Designing a nanobody against a YjgF-like protein

The nanobody covers a mostly helical surface of a YjgF-like protein from Geoglossaceae, along with a neighbouring loop. The patch mixes hydrophobic side chains with charged ones, chiefly glutamates and lysines.

Target sequence: MSALAHVTPPGSAPPYKDLFSNATIVPSGAKLAFISSQWACDSEGNLIEGGKGDYKAQAKKTWENIMIILKGLGCGMKDVAFKKNCFVEFSDDIAKVCIEGALEAIGPEEAEYFFKSANSYGGYAHFHKPDVLFMVDIVVALPN

Starting nanobody: EVQLVESGGGLVQAGGSLRLSCVASGIGYNLNSMAWYRQPPGNERDWVATIINDDLFYADSVKGRFTVSRDNAKNTLYLQMNSLEPEDTATYYCWDMKRNIWGQGTLVTVSS

Computed backbone of the complex, before any changes:
């Protein structure tokens, strides 16, 4: 069960398509972990084979990489307070295929919380590697 | 209390079609955040499809063959499964994501 409170205060603009909450409240005394941008990086520091031009494949690998880090920190999706989804060329269709990639990468226990945290979706001109299409920045409230 | 009841499973030959239903009892009128998962024999549950409001999300393994729809007047979520393959053999579950409520499952067996 998550210690985070995900809220959409009365009178605030409704979250777009119920894909997130307008705010996530972290309990007093929780440690915060700021996770460096994750992307579809293989074990050698390169973009995965088959990832060029493929948002969904990159999103799936990105979320696999994130789940490894969350497990290593002793936490899970229930502990994610904020996600910043970064795209080269944002559109609703690109966001949808990236969500599909994420849902293929995570289990149902993680999927329960995936759409609850505060989120940002935004476009970038490019990242520091030209074939990278998708990155995620994450803030986590570590469990006690 | 809310219950979800799946039906429509059964034995079908490869290449065939089935339509699964998930009826929500005790709920008002809104199936806004729902998903289908499946559990192949001896395996973990795999994601199949998700509907959030009017947005549809599909696993690669089913995209183009399976379609989610819902009828809010009947409190029913549907999964239309076409071009079935033996690898689609599984128990299929509907899931209310916001309430974290699962149905009991309905078995689909696809023979070669």
């Amino acid at each position: 069960m998550s210690a985070l409170a995900h809220v959409t205060p009365p009178g605030s603009a409704p979250p777009y398509k119920d894909l997130f909450s307008n705010a996530t409240i972290v309990p007093s005394g929780a440690k915060l972990a700021f996770i460096s941008s994750q992307w579809a990086c293989d074990s050698e520091g390169n973009l995965i084979e088959g990832g060029k031009g493929d948002y969904k494949a990159q999103a799936k690998k990105t979320w696999e990489n994130i789940m490894i880090i969350l497990k290593g920190l002793g936490c899970g999706m229930k502990d994610v307070a904020f996600k910043k989804n970064c795209f080269v060329e944002f559109s609703d269709d690109i966001a949808k295929v990236c969500i599909e990639g994420a849902l293929e990468a995570i289990g149902p226990e993680e999927a329960e919380y995936f759409f609850k945290s505060a989120n940002s979706y935004g476009g970038y001109a490019h990242f520091h590697k030209p074939d990278v299409l998708f990155m995620v920045d994450i803030v986590v409230a570590l469990p006690n | 209390e809310v219950q979800l009841v799946e039906s429509g499973g059964g034995l079908v030959q490869a290449g065939g079609s089935l339509r699964l239903s998930c009826v929500a009892s005790g709920i008002g009128y809104n199936l806004n955040s729902m998903a289908w998962y499946r559990q192949p024999p001896g395996n973990e549950r795999d994601w199949v499809a998700t509907i959030i409001n009017d947005d549809l999300f599909y696993a690669d393994s089913v995209k183009g063959r399976f379609t989610v729809s819902r009828d809010n007047a009947k409190n029913t979520l549907y999964l239309q499964m076409n071009s079935l393959e033996p690898e689609d053999t599984a128990t299929y579950y509907c899931w209310d994501m916001k309430r974290n409520i699962w149905g009991q499952g309905t078995l689909v067996t696809v023979s070669s």

All structures and effects on binding here are computed rather than measured, and may be mistaken. Numbering is sequential along each chain and follows no antibody scheme. Every change is made to the binder, in the best design so far (the current lead), and the contact partners named belong to the target.

Q: The binder's Thr50 grazes Leu103, its Ile52 rests against Asp18, Leu19 and Phe115, and its Trp95 lies on Ala111 and Glu112. What happens on changing threonine 50 to asparagine, isoleucine 52 to valine and tryptophan 95 to glutamine?

A: The modelled interface deteriorates sharply, and no reliable binding position emerges. Lost hydrophobic surface is a plausible cause, though the three effects cannot be separated.

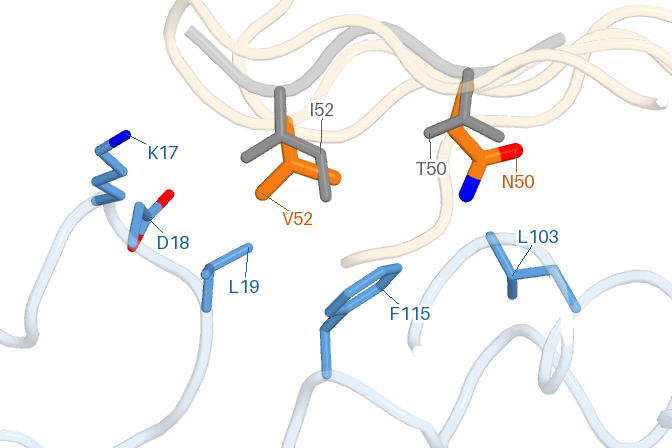
Isoleucine 52 to valine and threonine 50 to asparagine, with old side chains gray, new ones orange and target residues, including Leu19, Leu103 and Phe115, blue. Throughout, dashed lines are the polar contacts of just the one model drawn; the discussion ignores those that don't recur across predictions.

Q: In CDR3, the binder's Met97 leans on Phe115. How does methionine 97 to glutamine fare?

A: Predicted affinity is higher, and this mutant becomes the current lead. Glutamine leans on the same ring, so the contacts do not explain the gain.

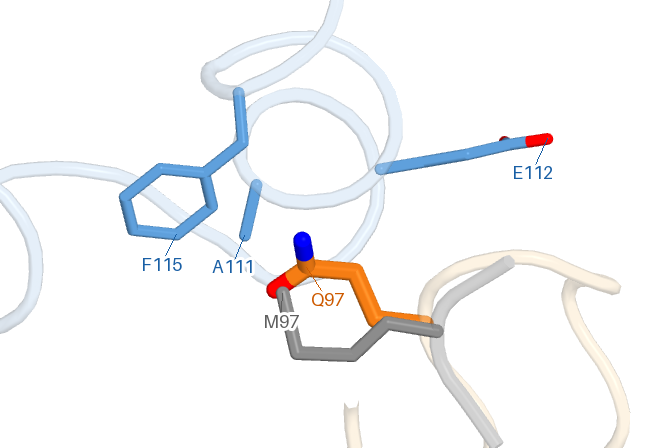
Methionine 97 to glutamine, beside the target's Ala111, Glu112 and Phe115.

Q: In CDR2, Asp55 forms a salt bridge with Lys17, the Leu56 backbone hydrogen-bonds to Lys96, and Phe57 sits against Lys96, Ile99 and Glu100. What follows from aspartate 55 to threonine, leucine 56 to glutamine and phenylalanine 57 to methionine?

A: By the model, this mutant is far less likely to bind. It cannot be placed on the target with confidence, perhaps because the aromatic ring and the salt bridge disappear together.

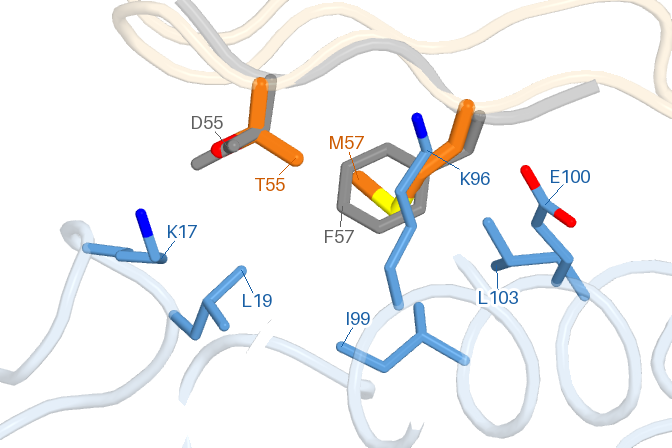
Phenylalanine 57 to methionine and aspartate 55 to threonine, near the target's Lys17, Lys96, Ile99 and Glu100.

Q: The current lead's Ile52 touches Leu19 and Phe115. What does isoleucine 52 to valine do alone?

A: It is expected to reduce affinity. Valine reaches both partners and Asp18 too, but being a carbon smaller, it probably fills this hydrophobic spot less well.

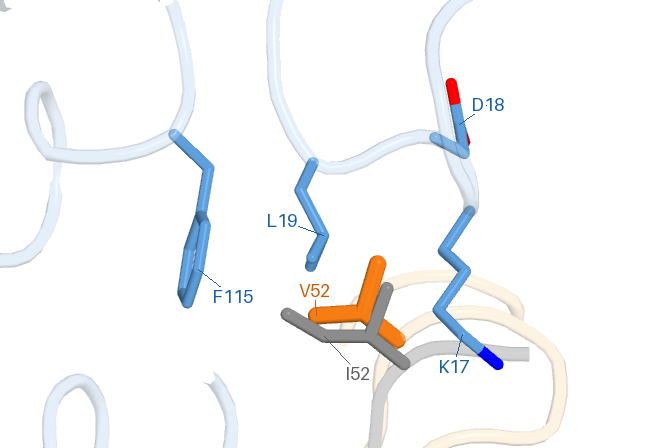
Isoleucine 52 to valine, with the target's Asp18, Leu19 and Phe115.

Q: The binder's Leu56 bonds to Lys96 through its backbone, while in CDR3 Trp95 covers Ala111 and Glu112, and Asn100 hydrogen-bonds to Glu112. What about leucine 56 to tyrosine, tryptophan 95 to lysine and asparagine 100 to leucine?

A: The calculation disfavors the combination. Tyrosine keeps the backbone bond, lysine bonds to the Pro108 backbone and pairs with Glu112, and leucine touches Glu112 without a hydrogen bond. The new salt bridge may not repay the loss of the large ring and the asparagine's bond.

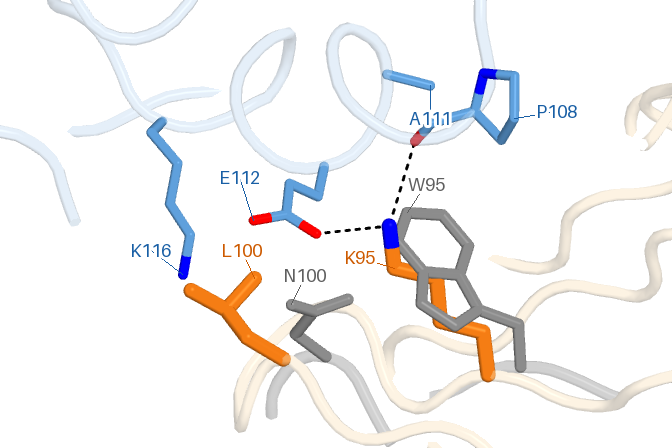
Tryptophan 95 to lysine and asparagine 100 to leucine, near the target's Pro108, Ala111 and Glu112.

Q: Tyr29, in CDR1, has no lasting contact with the target. Does tyrosine 29 to alanine matter?

A: Predicted affinity is essentially unchanged, and the current lead stays. Alanine makes no stable contact either, as suits a position outside the interface.

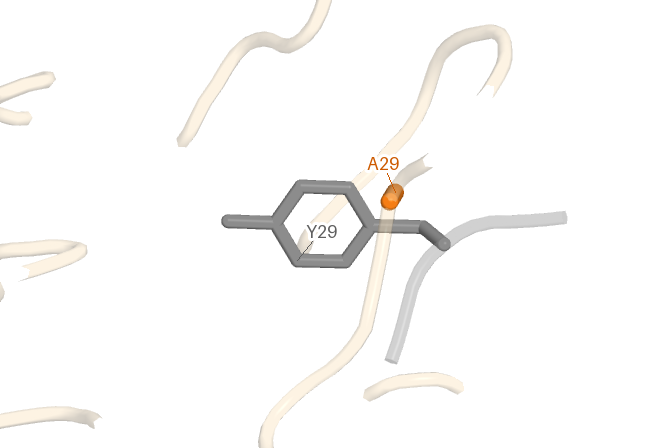
Tyrosine 29 to alanine, with no target residue near enough to draw.

Q: Ser33, also in CDR1, likewise lacks a steady partner. What comes of serine 33 to arginine?

A: The modelled interface improves, and the change is carried forward. Arginine forms a salt bridge with Asp18 and hydrogen-bonds to its backbone. Its length and positive charge probably let it engage an acidic group beyond serine's reach.

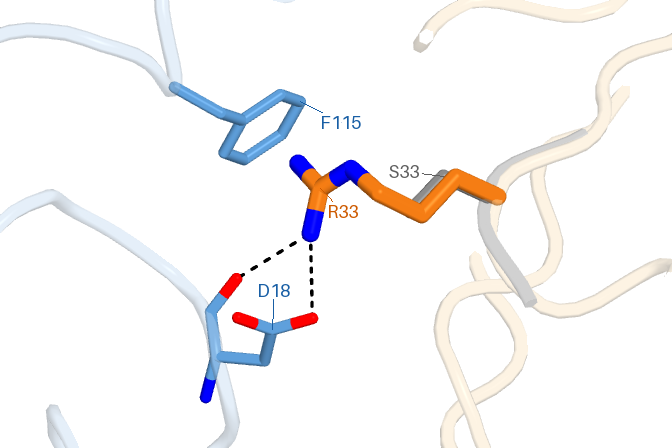
Serine 33 to arginine, with the target's Asp18 and Phe115.

Q: The binder's Asp55 pairs with Lys17, its Gln97 now bonds to the Glu112 backbone, and its Asn100 also bonds to Glu112. What is the effect of aspartate 55 to asparagine, glutamine 97 back to methionine and asparagine 100 to lysine?

A: Together they are expected to enhance affinity, and all three enter the current lead. Asparagine bonds to the Lys17 backbone and touches Leu19, methionine lies across Ala111, Glu112 and Phe115, and lysine forms a salt bridge with Glu109 and a hydrogen bond to Tyr113. Meanwhile the binder's Arg33 leaves Asp18 for Glu112 and the Phe115 backbone, and its Leu56 loses the bond to Lys96. Better charge matching along the acidic helix may be the reason, but no single change can take the credit.

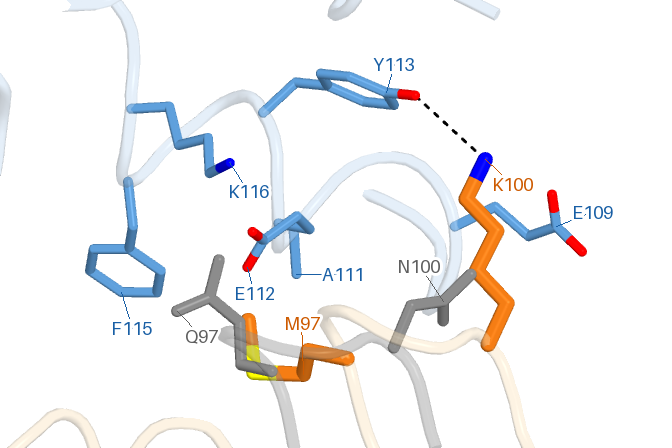
Glutamine 97 to methionine and asparagine 100 to lysine, beside the target's Glu109, Glu112, Tyr113 and Phe115.

Q: The binder's Arg33 now engages Glu112, Phe115 and Lys116, its Asn55 meets Lys17 and Leu19, and its Leu56 skims Lys96 and Glu100. How do arginine 33 to leucine, asparagine 55 to glutamine and leucine 56 to aspartate fare?

A: Predicted affinity is lower. Leucine only brushes Lys116, and glutamine touches Lys17 and Leu19 without the backbone bond. Aspartate gains a salt bridge with Lys96, apparently too little to offset those losses.

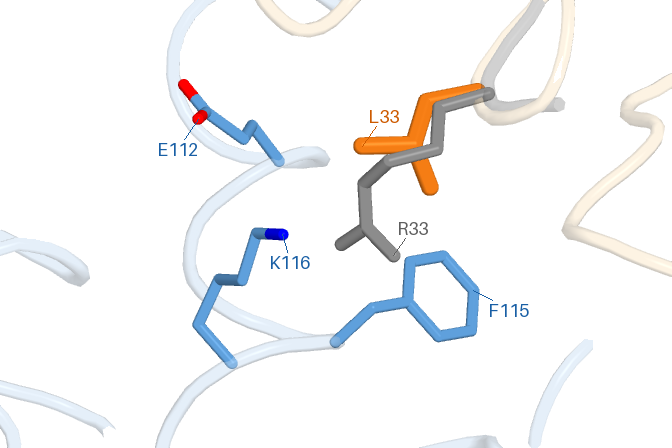
Arginine 33 to leucine, with the target's Glu112, Phe115 and Lys116.

Q: The binder's Arg33 and Asn55 have those same partners, and its Tyr58 backbone bonds to Glu100. What happens with arginine 33 to glutamine, asparagine 55 to phenylalanine and tyrosine 58 to asparagine?

A: This mutant is strongly disfavored by the calculation. Glutamine hardly reaches Asp18 and Lys116, phenylalanine rests on Lys17, Leu19 and Lys96, and the asparagine's backbone bonds to Lys56 and Glu100. The lost polar bonds at positions 33 and 55 may again contribute, though removing the tyrosine could matter too.

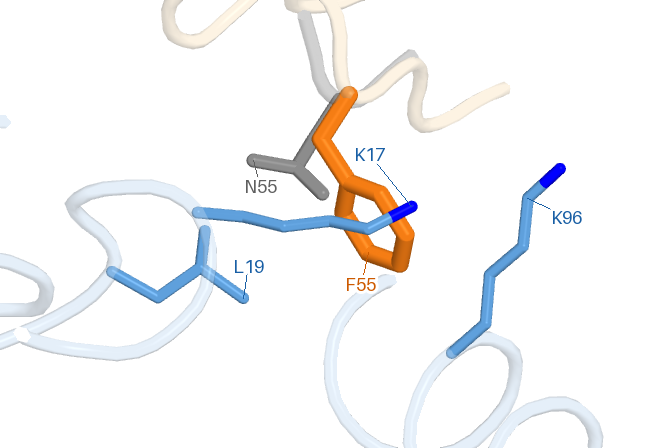
Asparagine 55 to phenylalanine, near the target's Lys17, Leu19 and Lys96.

Q: Asn53, in CDR2, makes only glancing contact with Asp18. What does asparagine 53 to serine do?

A: The calculation has no clear preference, so the change is not kept. Serine hydrogen-bonds to Asp18, but the binder's Arg33 loses its packing against Glu112, and the effects may cancel.

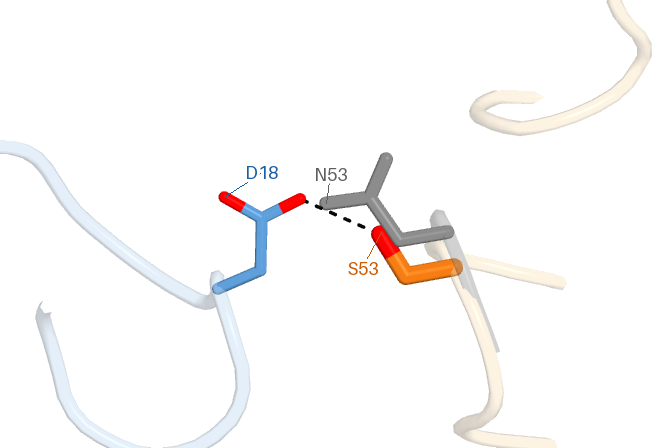
Asparagine 53 to serine, beside the target's Asp18.

Q: The binder's Leu56 lies at the fringe of Lys96 and Glu100. What about leucine 56 to asparagine?

A: Predicted affinity holds about level, and leucine stays. Asparagine bonds to Lys96 through its own backbone, as several residues here do, suggesting that the side chain matters little.

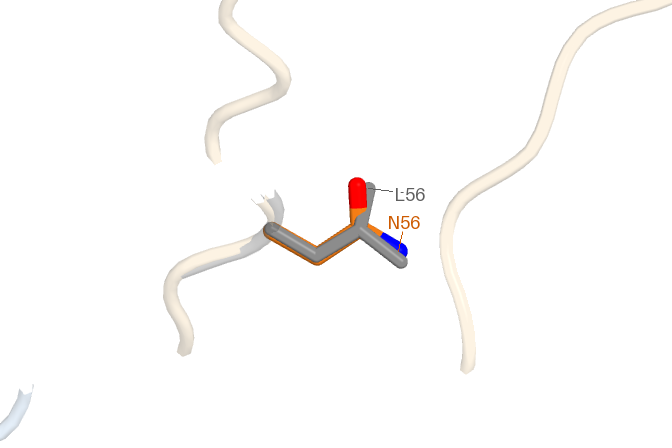
Leucine 56 to asparagine, with no target residue within drawing distance.

Q: The binder's Lys100 engages Glu109 and Tyr113. What follows from lysine 100 to valine?

A: The mutant is less likely to bind, by the model. Valine loses both bonds and just grazes Glu112, while the binder's Arg33 swings back to Asp18. A short, uncharged side chain seems poorly suited to this acidic stretch.

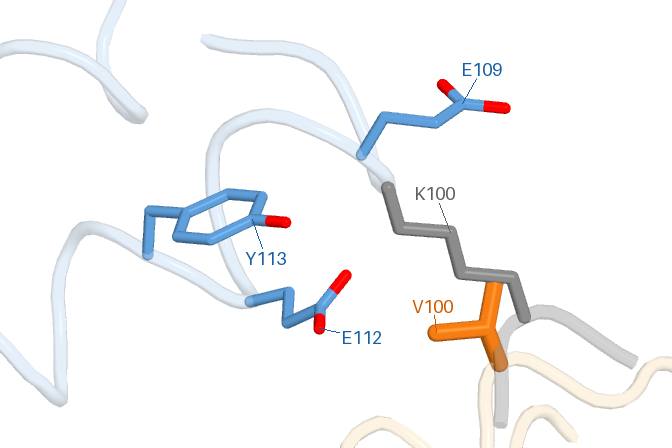
Lysine 100 to valine, with the target's Glu109, Glu112 and Tyr113.

Q: The binder's Phe57 sits among Leu19, Lys96, Ile99, Glu100, Leu103 and Phe115. How does phenylalanine 57 to asparagine turn out?

A: Predicted affinity is much lower. Of those partners, asparagine keeps only Glu100. A small polar amide probably cannot replace a ring against so much hydrophobic surface.

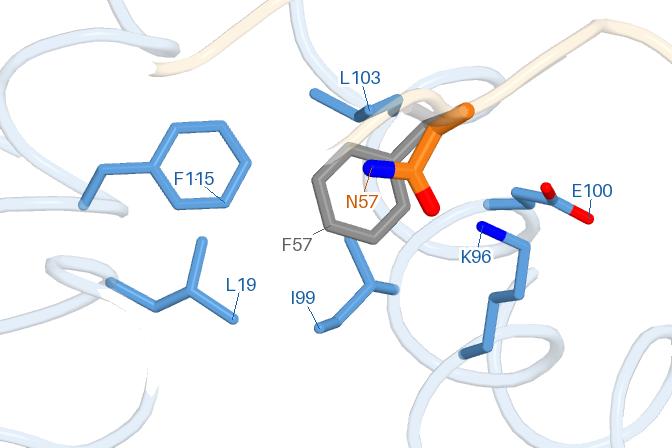
Phenylalanine 57 to asparagine, among the target's Leu19, Ile99, Glu100, Leu103 and Phe115.

Q: Starting from the same ring and its contacts, what does phenylalanine 57 to valine do?

A: The modelled interface deteriorates greatly. The nanobody settles in a different position, with valine against Glu100, Leu103 and Glu104. Hydrophobic character alone appears insufficient without the ring's size and shape.

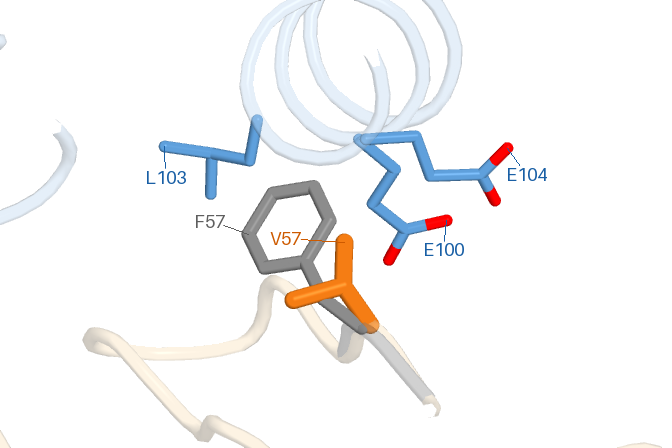
Phenylalanine 57 to valine, with the old binder laid onto the new pose, near the target's Glu100, Leu103 and Glu104.

The best design overall carries serine 33 to arginine, aspartate 55 to asparagine and asparagine 100 to lysine, with methionine restored at position 97. Its predicted affinity is far higher than the start's, and its interface is modelled with confidence.

Final nanobody: EVQLVESGGGLVQAGGSLRLSCVASGIGYNLNRMAWYRQPPGNERDWVATIINDNLFYADSVKGRFTVSRDNAKNTLYLQMNSLEPEDTATYYCWDMKRKIWGQGTLVTVSS

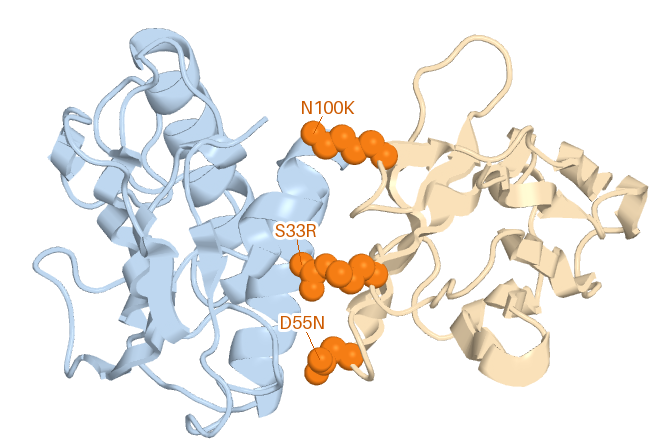
The final complex, with the target pale blue, the binder pale orange and the side chains that differ from the start as orange spheres.

Against this target, the predictions favor a well-filled hydrophobic centre: a large aromatic ring at binder position 57, and isoleucine over valine at 52, both against the target's Leu19 and Phe115. Tryptophan at 95 seems worth keeping, although it is replaced only alongside other changes. The binder's framework residues Tyr37, Trp47, Asp60, Lys63 and Trp102 also make contacts but are untested.

Around that centre, the predictions favor long, positive side chains: arginine at 33, within reach of the target's Asp18 or Glu112, and lysine at 100, facing its Glu109. Asparagine at 55 and methionine at 97 are supported only in combination with that lysine, and glutamine at 97 is preferred in the starting design. The single changes at 29, 53 and 56 make little difference. The calculation advises against shrinking the hydrophobic centre, above all at position 57, and against trading the positive side chains for shorter, neutral ones.